The binder covered a mostly helical surface, with adjoining loops, on a RelE/ParE family toxin from a type II toxin-antitoxin system of Gordonia malaquae. Nothing was measured at the bench: all structures and effects on binding below were computed.

Target sequence: MDPGDWQIVLSDEVDRWWGTLSPADTDRARVAINRLRTLGPRLRMPHSRQLSHSLWELRFRCDNAHQRINYTIDADRRIVTLTRFRKQRNNERNEVRRAQGALTRFQEGEHR

Starting antibody Fv: VH: EVQLQQSGPELVQPGASVKISCKTSGYTFTYAFMHWVKQSHGKSLEWIGGILPLNGRTSYKQSFKDKATLTVDKSSSTAYMELNSLTSEDSAVYYCATLPESYWGQGTLVTVSA VL: DILLTQSPAILSVSPGERVSFSCRASQSKDVIGHWFQQRINGSPRLLIEYTDELASGIPSRFSGSGSGTDFTLTINSVESEDIADYYCQQSESSRYTFGSGTKLEIK

Numbering runs sequentially along each chain. Binder residues are labelled heavy or light, and the rest belong to the target. Each trial was made on the running best and compared with it.

The first trial was heavy Leu52→Met, and the variant's predicted affinity was much lower than that of the starting design. The leucine, in CDR-H2, had only grazed Trp18, Gly19 and Thr26, yet with methionine the complex could not be modelled reliably. A longer, unbranched chain may have fitted poorly there, though such light contacts hardly explain so large a loss.

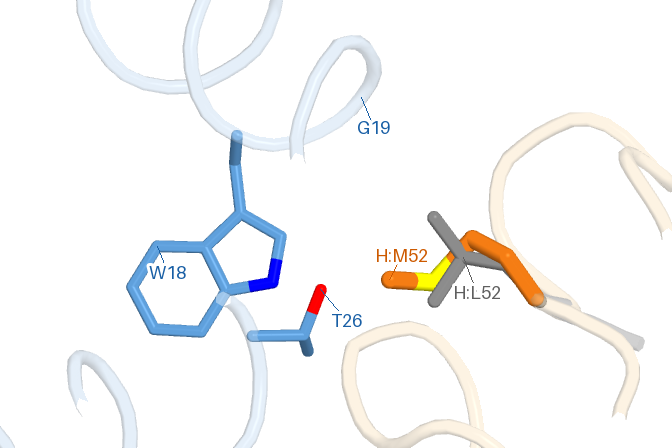
Heavy Leu52→Met beside Trp18, Gly19 and Thr26, with the old side chain gray, the new one orange and target residues blue. Only one of the repeated predictions is pictured each time, with dashes for its possible hydrogen bonds; the discussion ignores those that don't recur across predictions.

The heavy Leu54→Asn variant's modelled binding underperformed the running best. This CDR-H2 leucine had rested against Trp18. Asparagine formed a hydrogen bond with Asp15 instead, and across the interface light Tyr50 lost its contact with Arg28. An exposed hydrogen bond, which competes with water, was probably a poor trade for nonpolar cover on a tryptophan.

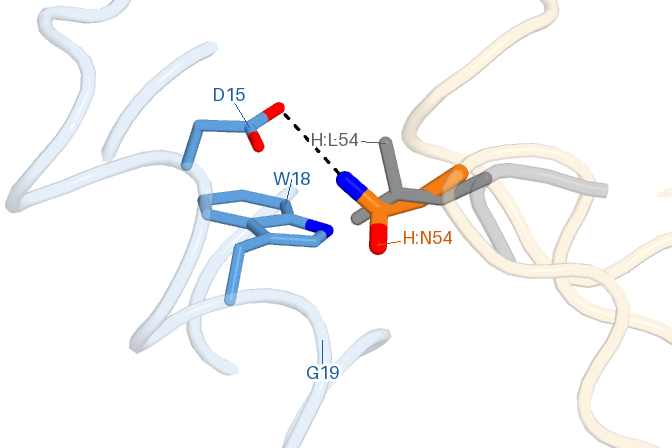
Heavy Leu54→Asn with target Asp15, Trp18 and Gly19.

Introduced into CDR-L1, light Ile32→Ala improved the predicted affinity and became the running best. Both side chains merely brushed Arg28, so the contacts did not account for the gain. The smaller residue may have eased crowding around the loop.

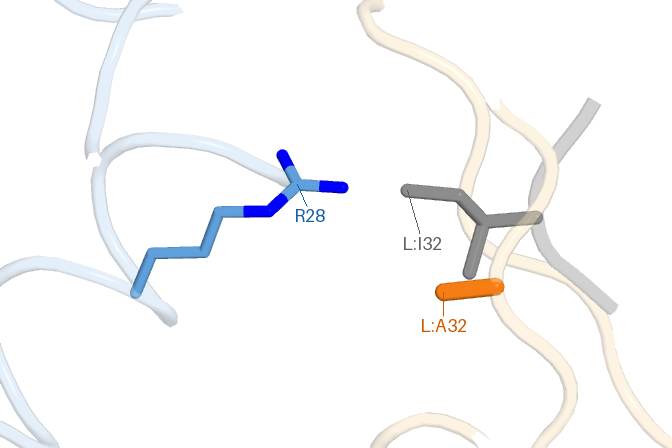
Light Ile32→Ala next to target Arg28.

Heavy Tyr31→Gln with heavy Arg57→Phe was predicted to make a far looser binder, and no trustworthy complex emerged. Heavy Tyr31, in CDR-H1, had lain against Leu10, Asp15 and Trp18, hydrogen bonding to Asp15 and, through backbone, to Trp18. Heavy Arg57, in CDR-H2, had bonded to the backbone of Gly19 and Leu21. Glutamine lacks the ring and phenylalanine the hydrogen bond donors, but this trial could not separate their effects.

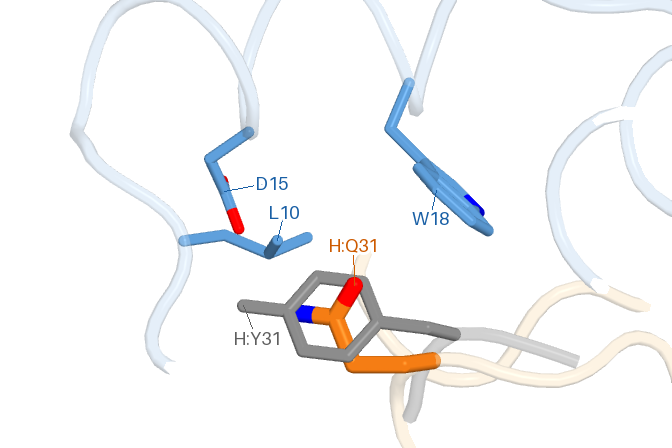
Heavy Tyr31→Gln laid onto the earlier design's pose, with Leu10, Asp15 and Trp18.

With heavy Gly26→Ile, binding held roughly steady, per the model. Neither residue kept up any contact with the target from this CDR-H1 position, so the added bulk apparently had nothing to work on. The glycine stayed.

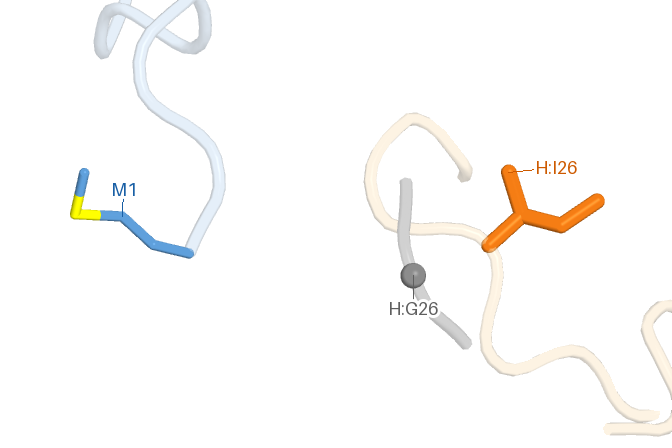
Heavy Gly26→Ile with target Met1.

In the variant combining heavy His35→Arg, heavy Leu52→Gln, light Tyr50→Arg and light Tyr96→Ile, the computed interaction was greatly weakened, with no dependable binding geometry. The two heavy residues had touched the target only lightly. Light Tyr50, in CDR-L2, had leaned on Arg28 and bonded to its backbone, while light Tyr96, in CDR-L3, had covered Pro23 and Ala24 and hydrogen bonded to their backbone and to Asp27. Losing both tyrosines and placing a positive charge near Arg28 were plausible causes, as was disturbing heavy Leu52 again.

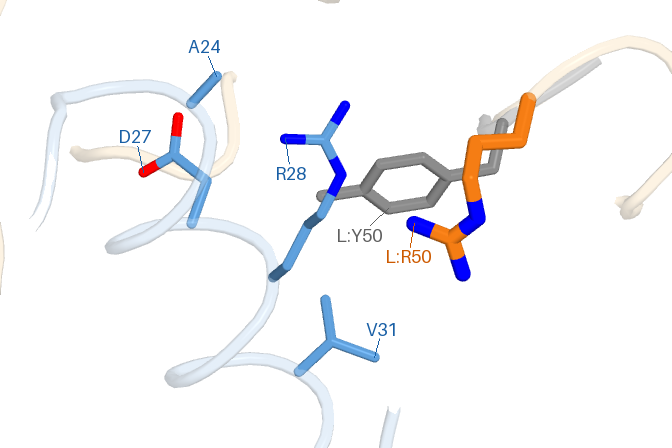
Light Tyr50→Arg laid onto the earlier design's pose, with Ala24, Asp27, Arg28 and Val31.

For heavy Phe33→Trp with light Gly33→Met, the predicted affinity was higher, and both were carried forward. The CDR-H1 phenylalanine had sat against Pro23 and Thr26. Tryptophan kept those contacts, reached Ser22 and added a hydrogen bond to Thr26, which its ring NH can donate and phenylalanine cannot. Light position 33 stayed clear of the target, so the tryptophan was the more visible explanation, although it was never tested alone.

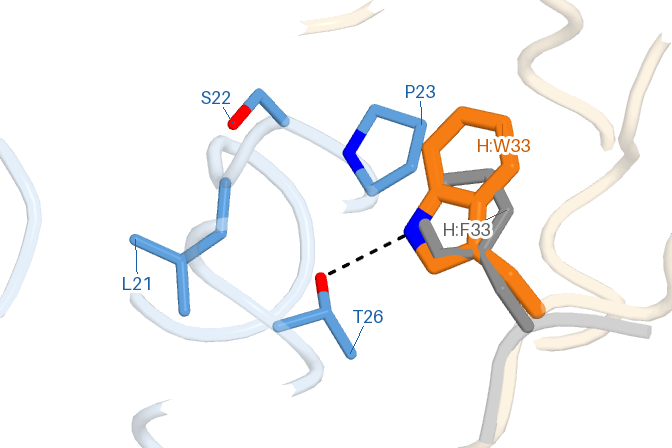
Heavy Phe33→Trp with target Leu21, Ser22, Pro23 and Thr26.

The heavy Tyr31→Phe variant's modelled binding fell far short of the running best. The ring still met Leu10 and Trp18, now also Ile8 and Ile33, and the backbone bond to Trp18 survived, but the hydrogen bond to Asp15 was gone. Heavy Leu54 came up against Asp15, and heavy Trp33 left Ser22. Since only a hydroxyl had been removed, its bond to Asp15 appeared to be worth much more than the extra nonpolar contact.

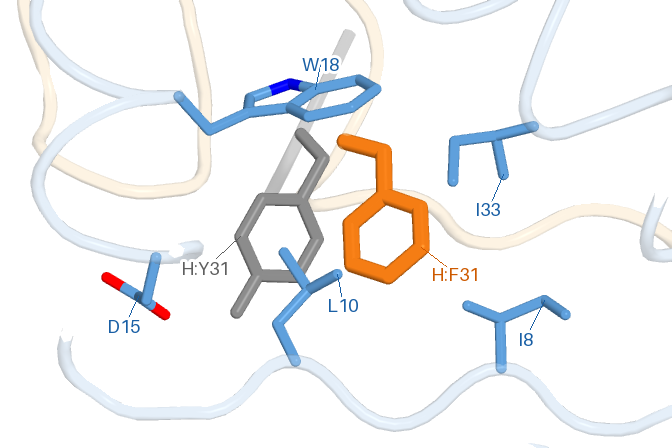
Heavy Tyr31→Phe among target Ile8, Leu10, Asp15, Trp18 and Ile33.

Introduced together, heavy Trp33→Ile, heavy Arg57→Phe, light Glu92→Trp and light Ser94→Gln severely compromised the predicted affinity, leaving the binder's placement uncertain. The set removed the indole that had bonded to Thr26 and the arginine that had lain along Gly19, Thr20 and Leu21. It also enlarged two CDR-L3 residues that had skimmed the target, light Glu92 near Ala24 and Arg28 and light Ser94 near Ser22 and Pro23. Lost contacts or new crowding could each have been responsible.

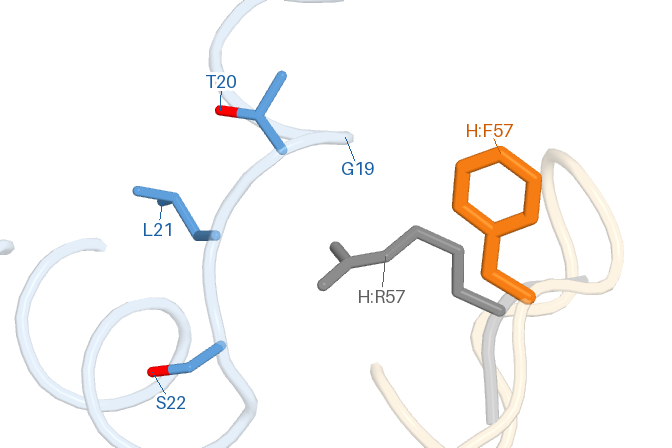
Heavy Arg57→Phe laid onto the earlier design's pose, with Gly19, Thr20, Leu21 and Ser22.

Heavy Tyr31→Phe with light Ser93→Ala gave a much looser binder in the prediction, this time without a credible docked structure. Light Ser93, in CDR-L3, had made a main-chain hydrogen bond with Ala24, which alanine could in principle retain. The missing tyrosine hydroxyl had already been very costly alone and was probably enough to explain the result.

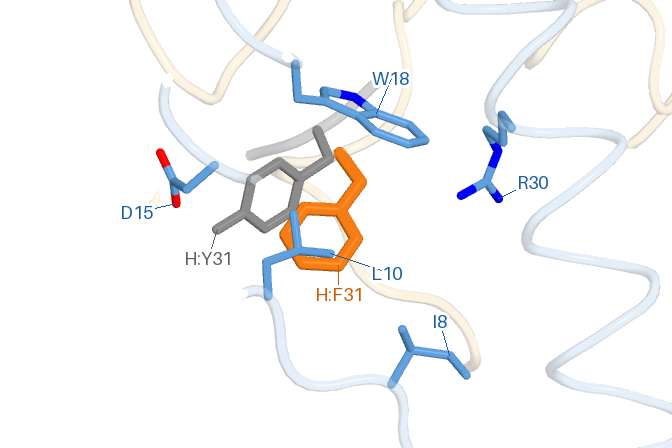
Heavy Tyr31→Phe with target Ile8, Leu10, Asp15, Trp18 and Arg30.

The next trial combined heavy Ala32→Tyr, heavy Leu99→Val, heavy Pro100→Gly and light Ser93→Thr, and modelled binding dropped sharply. Where the CDR-H1 alanine had touched Arg30, tyrosine also reached Asp27 and bonded to Asn34. In CDR-H3, glycine swapped proline's packing against Asp27 for a backbone hydrogen bond, and valine remained marginal. Light Thr93 lost the link to Ala24. The whole binder shifted, pulling heavy Tyr31 off Leu10 and Asp15, so the new contacts seemed to have come at the expense of a more valuable anchor.

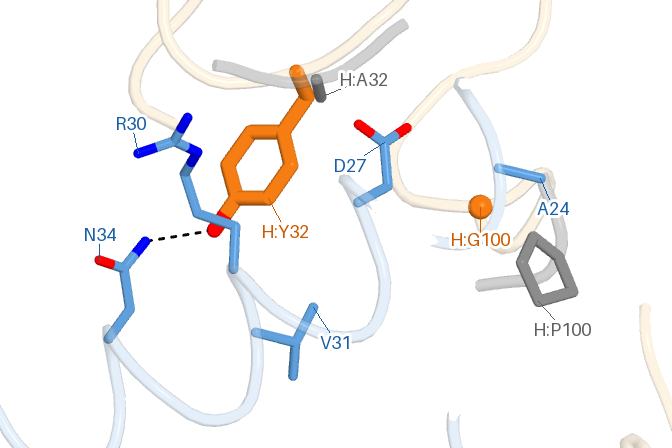
Heavy Ala32→Tyr and Pro100→Gly, with the old binder laid onto the new pose, beside Ala24, Asp27, Arg30, Val31 and Asn34.

In the heavy Glu101→Gln plus light Ser94→Tyr variant, the predicted interaction was weakened. The CDR-H3 glutamate had formed a salt bridge with Arg30, whereas neutral glutamine only lay against it. The tyrosine made fuller contact with Ser22 and Pro23 than serine had. The lost charge pairing may have outweighed that packing, but the tyrosine could also have been unhelpful.

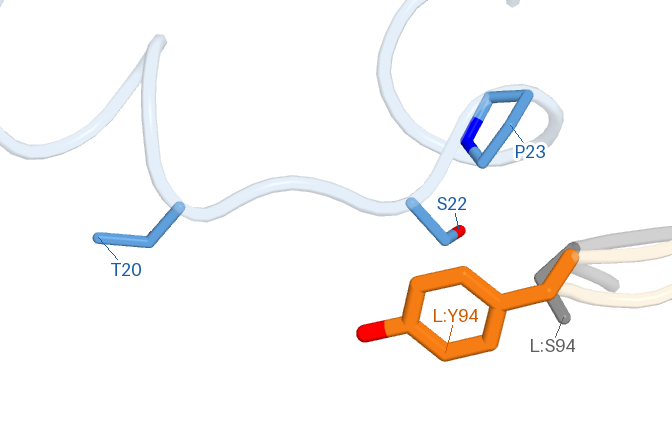
Light Ser94→Tyr with target Thr20, Ser22 and Pro23.

With heavy Arg57→Ser, the computed affinity was about the same, and the running best was kept. Serine gave up the arginine's bonds to the Gly19 and Leu21 backbone and its contact with Thr20, and replaced them with nothing. Those interactions apparently contributed little net benefit, so their loss alone was unlikely to explain the earlier heavy Arg57→Phe combinations.

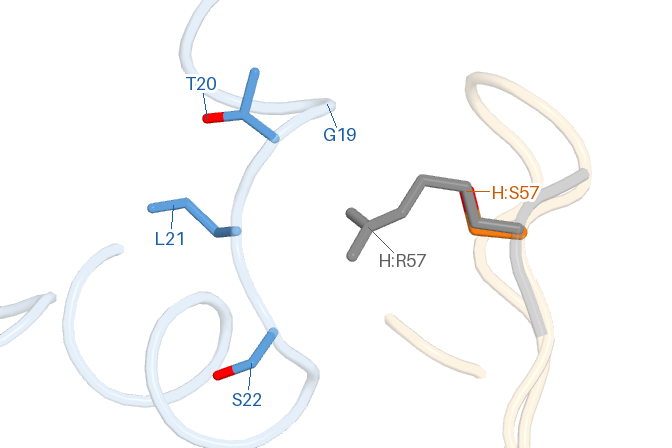
Heavy Arg57→Ser with target Gly19, Thr20, Leu21 and Ser22.

The variant with light Ser93→Lys and light Arg95→Thr outperformed the running best in modelled binding and replaced it. Lysine preserved the main-chain bond to Ala24, touched Ser22 and formed salt bridges with Asp25 and Asp63, an acidic patch that suits a long, positive side chain. Light position 95 made no lasting contact before or after. The salt bridges were the likeliest source of the gain, though the two substitutions were not separated.

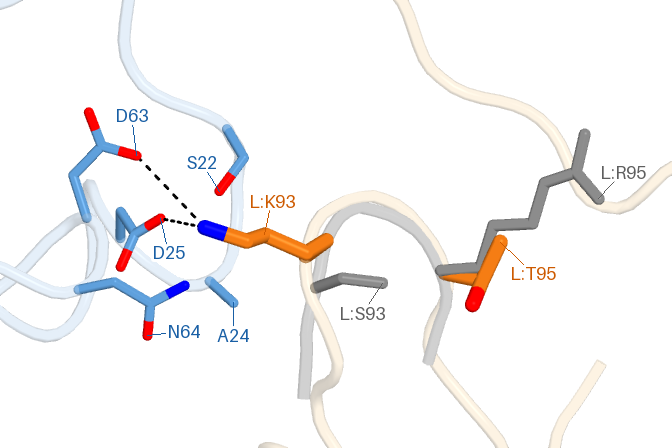
Light Ser93→Lys and Arg95→Thr with target Ser22, Ala24, Asp25, Asp63 and Asn64.

Introduced as a set, heavy Tyr27→Arg, Thr30→Ile, Ala32→Asp and Pro100→Ile improved the predicted affinity, and all were carried forward. Heavy Asp32 turned a simple contact with Arg30 into a salt bridge, and heavy Glu101 now lay against that arginine too. Heavy Ile100 took over proline's place against Asp27, heavy Ile30 stayed off the target, and light Tyr96 lost its packing with Ala24. Heavy Arg27 brought positive charge close to Arg30 and Arg37, where the tyrosine had made no contact. The new salt bridge may have helped most, but no substitution was isolated.

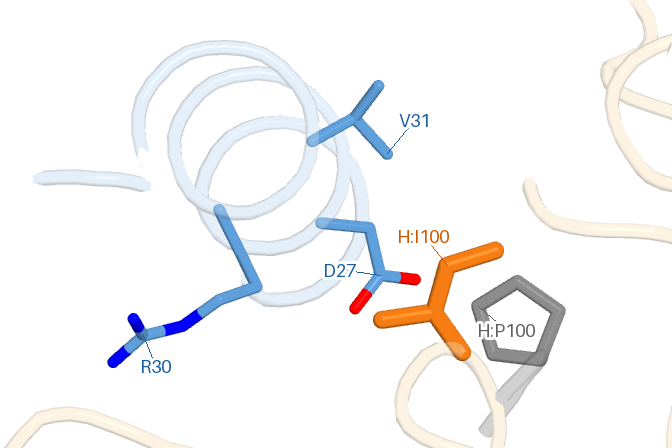
Heavy Pro100→Ile with target Asp27, Arg30 and Val31.

Heavy Arg57→Ser, heavy Ser59→Asn, heavy Ile100→Leu and light Tyr96→Ile were together expected to give a far looser binder, and the complex could not be placed with confidence. Heavy Arg57→Ser had been tolerated alone, heavy Ser59 had only grazed Pro23, and leucine was a modest change beside Asp27. Suspicion therefore fell on light Tyr96, whose hydrogen bonds to Asp27 and the Pro23 and Ala24 backbone an isoleucine side chain could not supply.

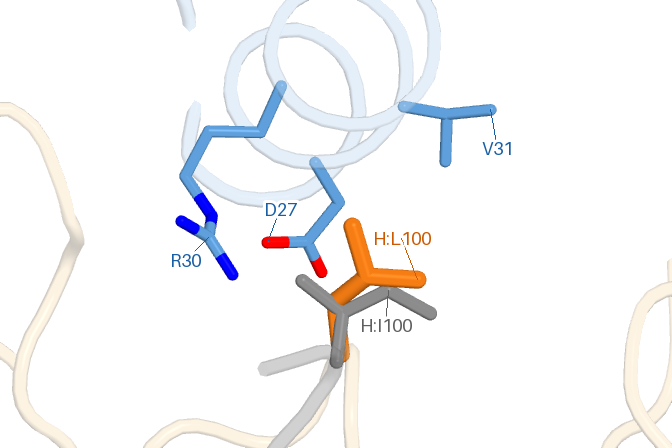
Heavy Ile100→Leu laid onto the earlier design's pose, with Asp27, Arg30 and Val31.

With heavy Arg27→Val and light Tyr50→Ile, binding dropped, per the model. Valine removed the like charge near Arg30 and Arg37, while isoleucine kept the tyrosine's contact with Val31 but lost Arg28. Nearby, light Asp30, Ser91 and Lys93 picked up contacts with Arg28, Ala24 and Ser22 respectively, and light Tyr96 lost its bond to Ala24. An aromatic face against Arg28 may have mattered more than relieving the repulsion, although either substitution could have contributed.

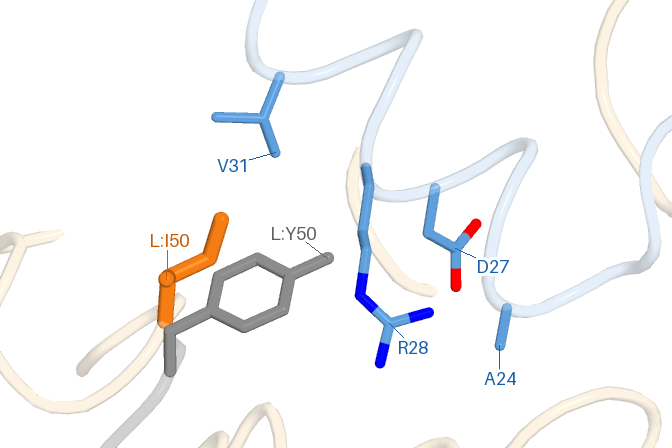
Light Tyr50→Ile with target Ala24, Asp27, Arg28 and Val31.

In the variant carrying heavy Tyr31→Ile, Asn55→Thr, Ile100→Met and Glu101→Gln, the predicted interaction was greatly weakened. Heavy Ile31 held on to Trp18 but no longer reached Leu10 or Asp15. Heavy Thr55, in CDR-H2, touched Gly19 without the asparagine's hydrogen bond to its backbone. Heavy Met100 still met Asp27, and heavy Gln101 matched the glutamate's contact with Arg30 and bond to Asn34. Losing the tyrosine was the most plausible cause, as every variant without it had fared much worse.

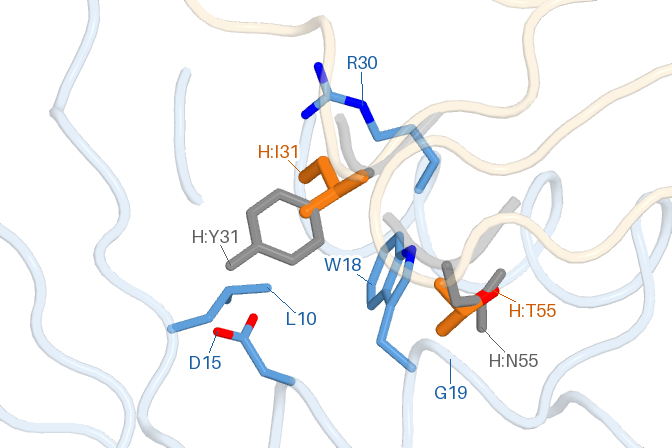
Heavy Tyr31→Ile and Asn55→Thr with target Leu10, Asp15, Trp18, Gly19 and Arg30.

The overall best design carried heavy Tyr27→Arg, Thr30→Ile, Ala32→Asp, Phe33→Trp and Pro100→Ile, with light Ile32→Ala, Gly33→Met, Ser93→Lys and Arg95→Thr. It was predicted to bind far better than the start, with a confidently modelled interface that also included a salt bridge from light Glu53 to Arg35.

Final sequence: VH: EVQLQQSGPELVQPGASVKISCKTSGRTFIYDWMHWVKQSHGKSLEWIGGILPLNGRTSYKQSFKDKATLTVDKSSSTAYMELNSLTSEDSAVYYCATLIESYWGQGTLVTVSA VL: DILLTQSPAILSVSPGERVSFSCRASQSKDVAMHWFQQRINGSPRLLIEYTDELASGIPSRFSGSGSGTDFTLTINSVESEDIADYYCQQSEKSTYTFGSGTKLEIK

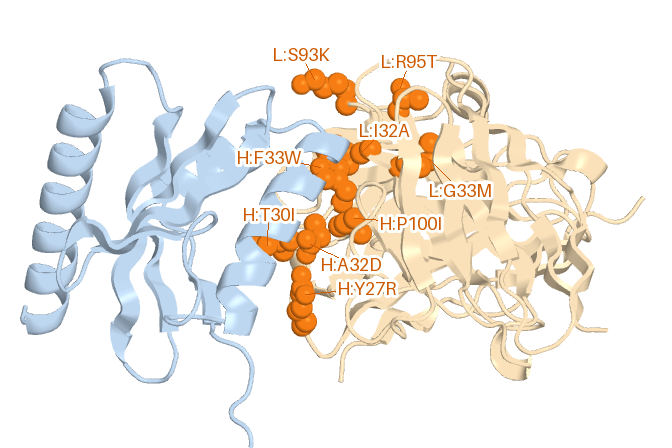
The whole final complex, with the target pale blue, the binder pale orange and side chains that differ from the start as orange spheres.

Above all, the predictions favored tyrosine at heavy 31, with its ring against Leu10 and Trp18 and its hydroxyl on Asp15. They also favored leucine at heavy 52 and 54 near Trp18, and a small residue at light 32. Evidence from combined substitutions supported tryptophan at heavy 33 over Pro23 and Thr26, tyrosine at light 96 bonding to Asp27, and tyrosine at light 50 against Arg28. It likewise supported complementary charges, with acids at heavy 32 and 101 around Arg30 and lysine at light 93 facing Asp25 and Asp63.

Heavy 26 and 57 each tolerated a substitution with little predicted effect. The changes to avoid were removing the heavy Tyr31 hydroxyl, replacing the interface aromatics with aliphatic side chains, making heavy 54 polar, and adding contacts that pulled the binder away from Asp15.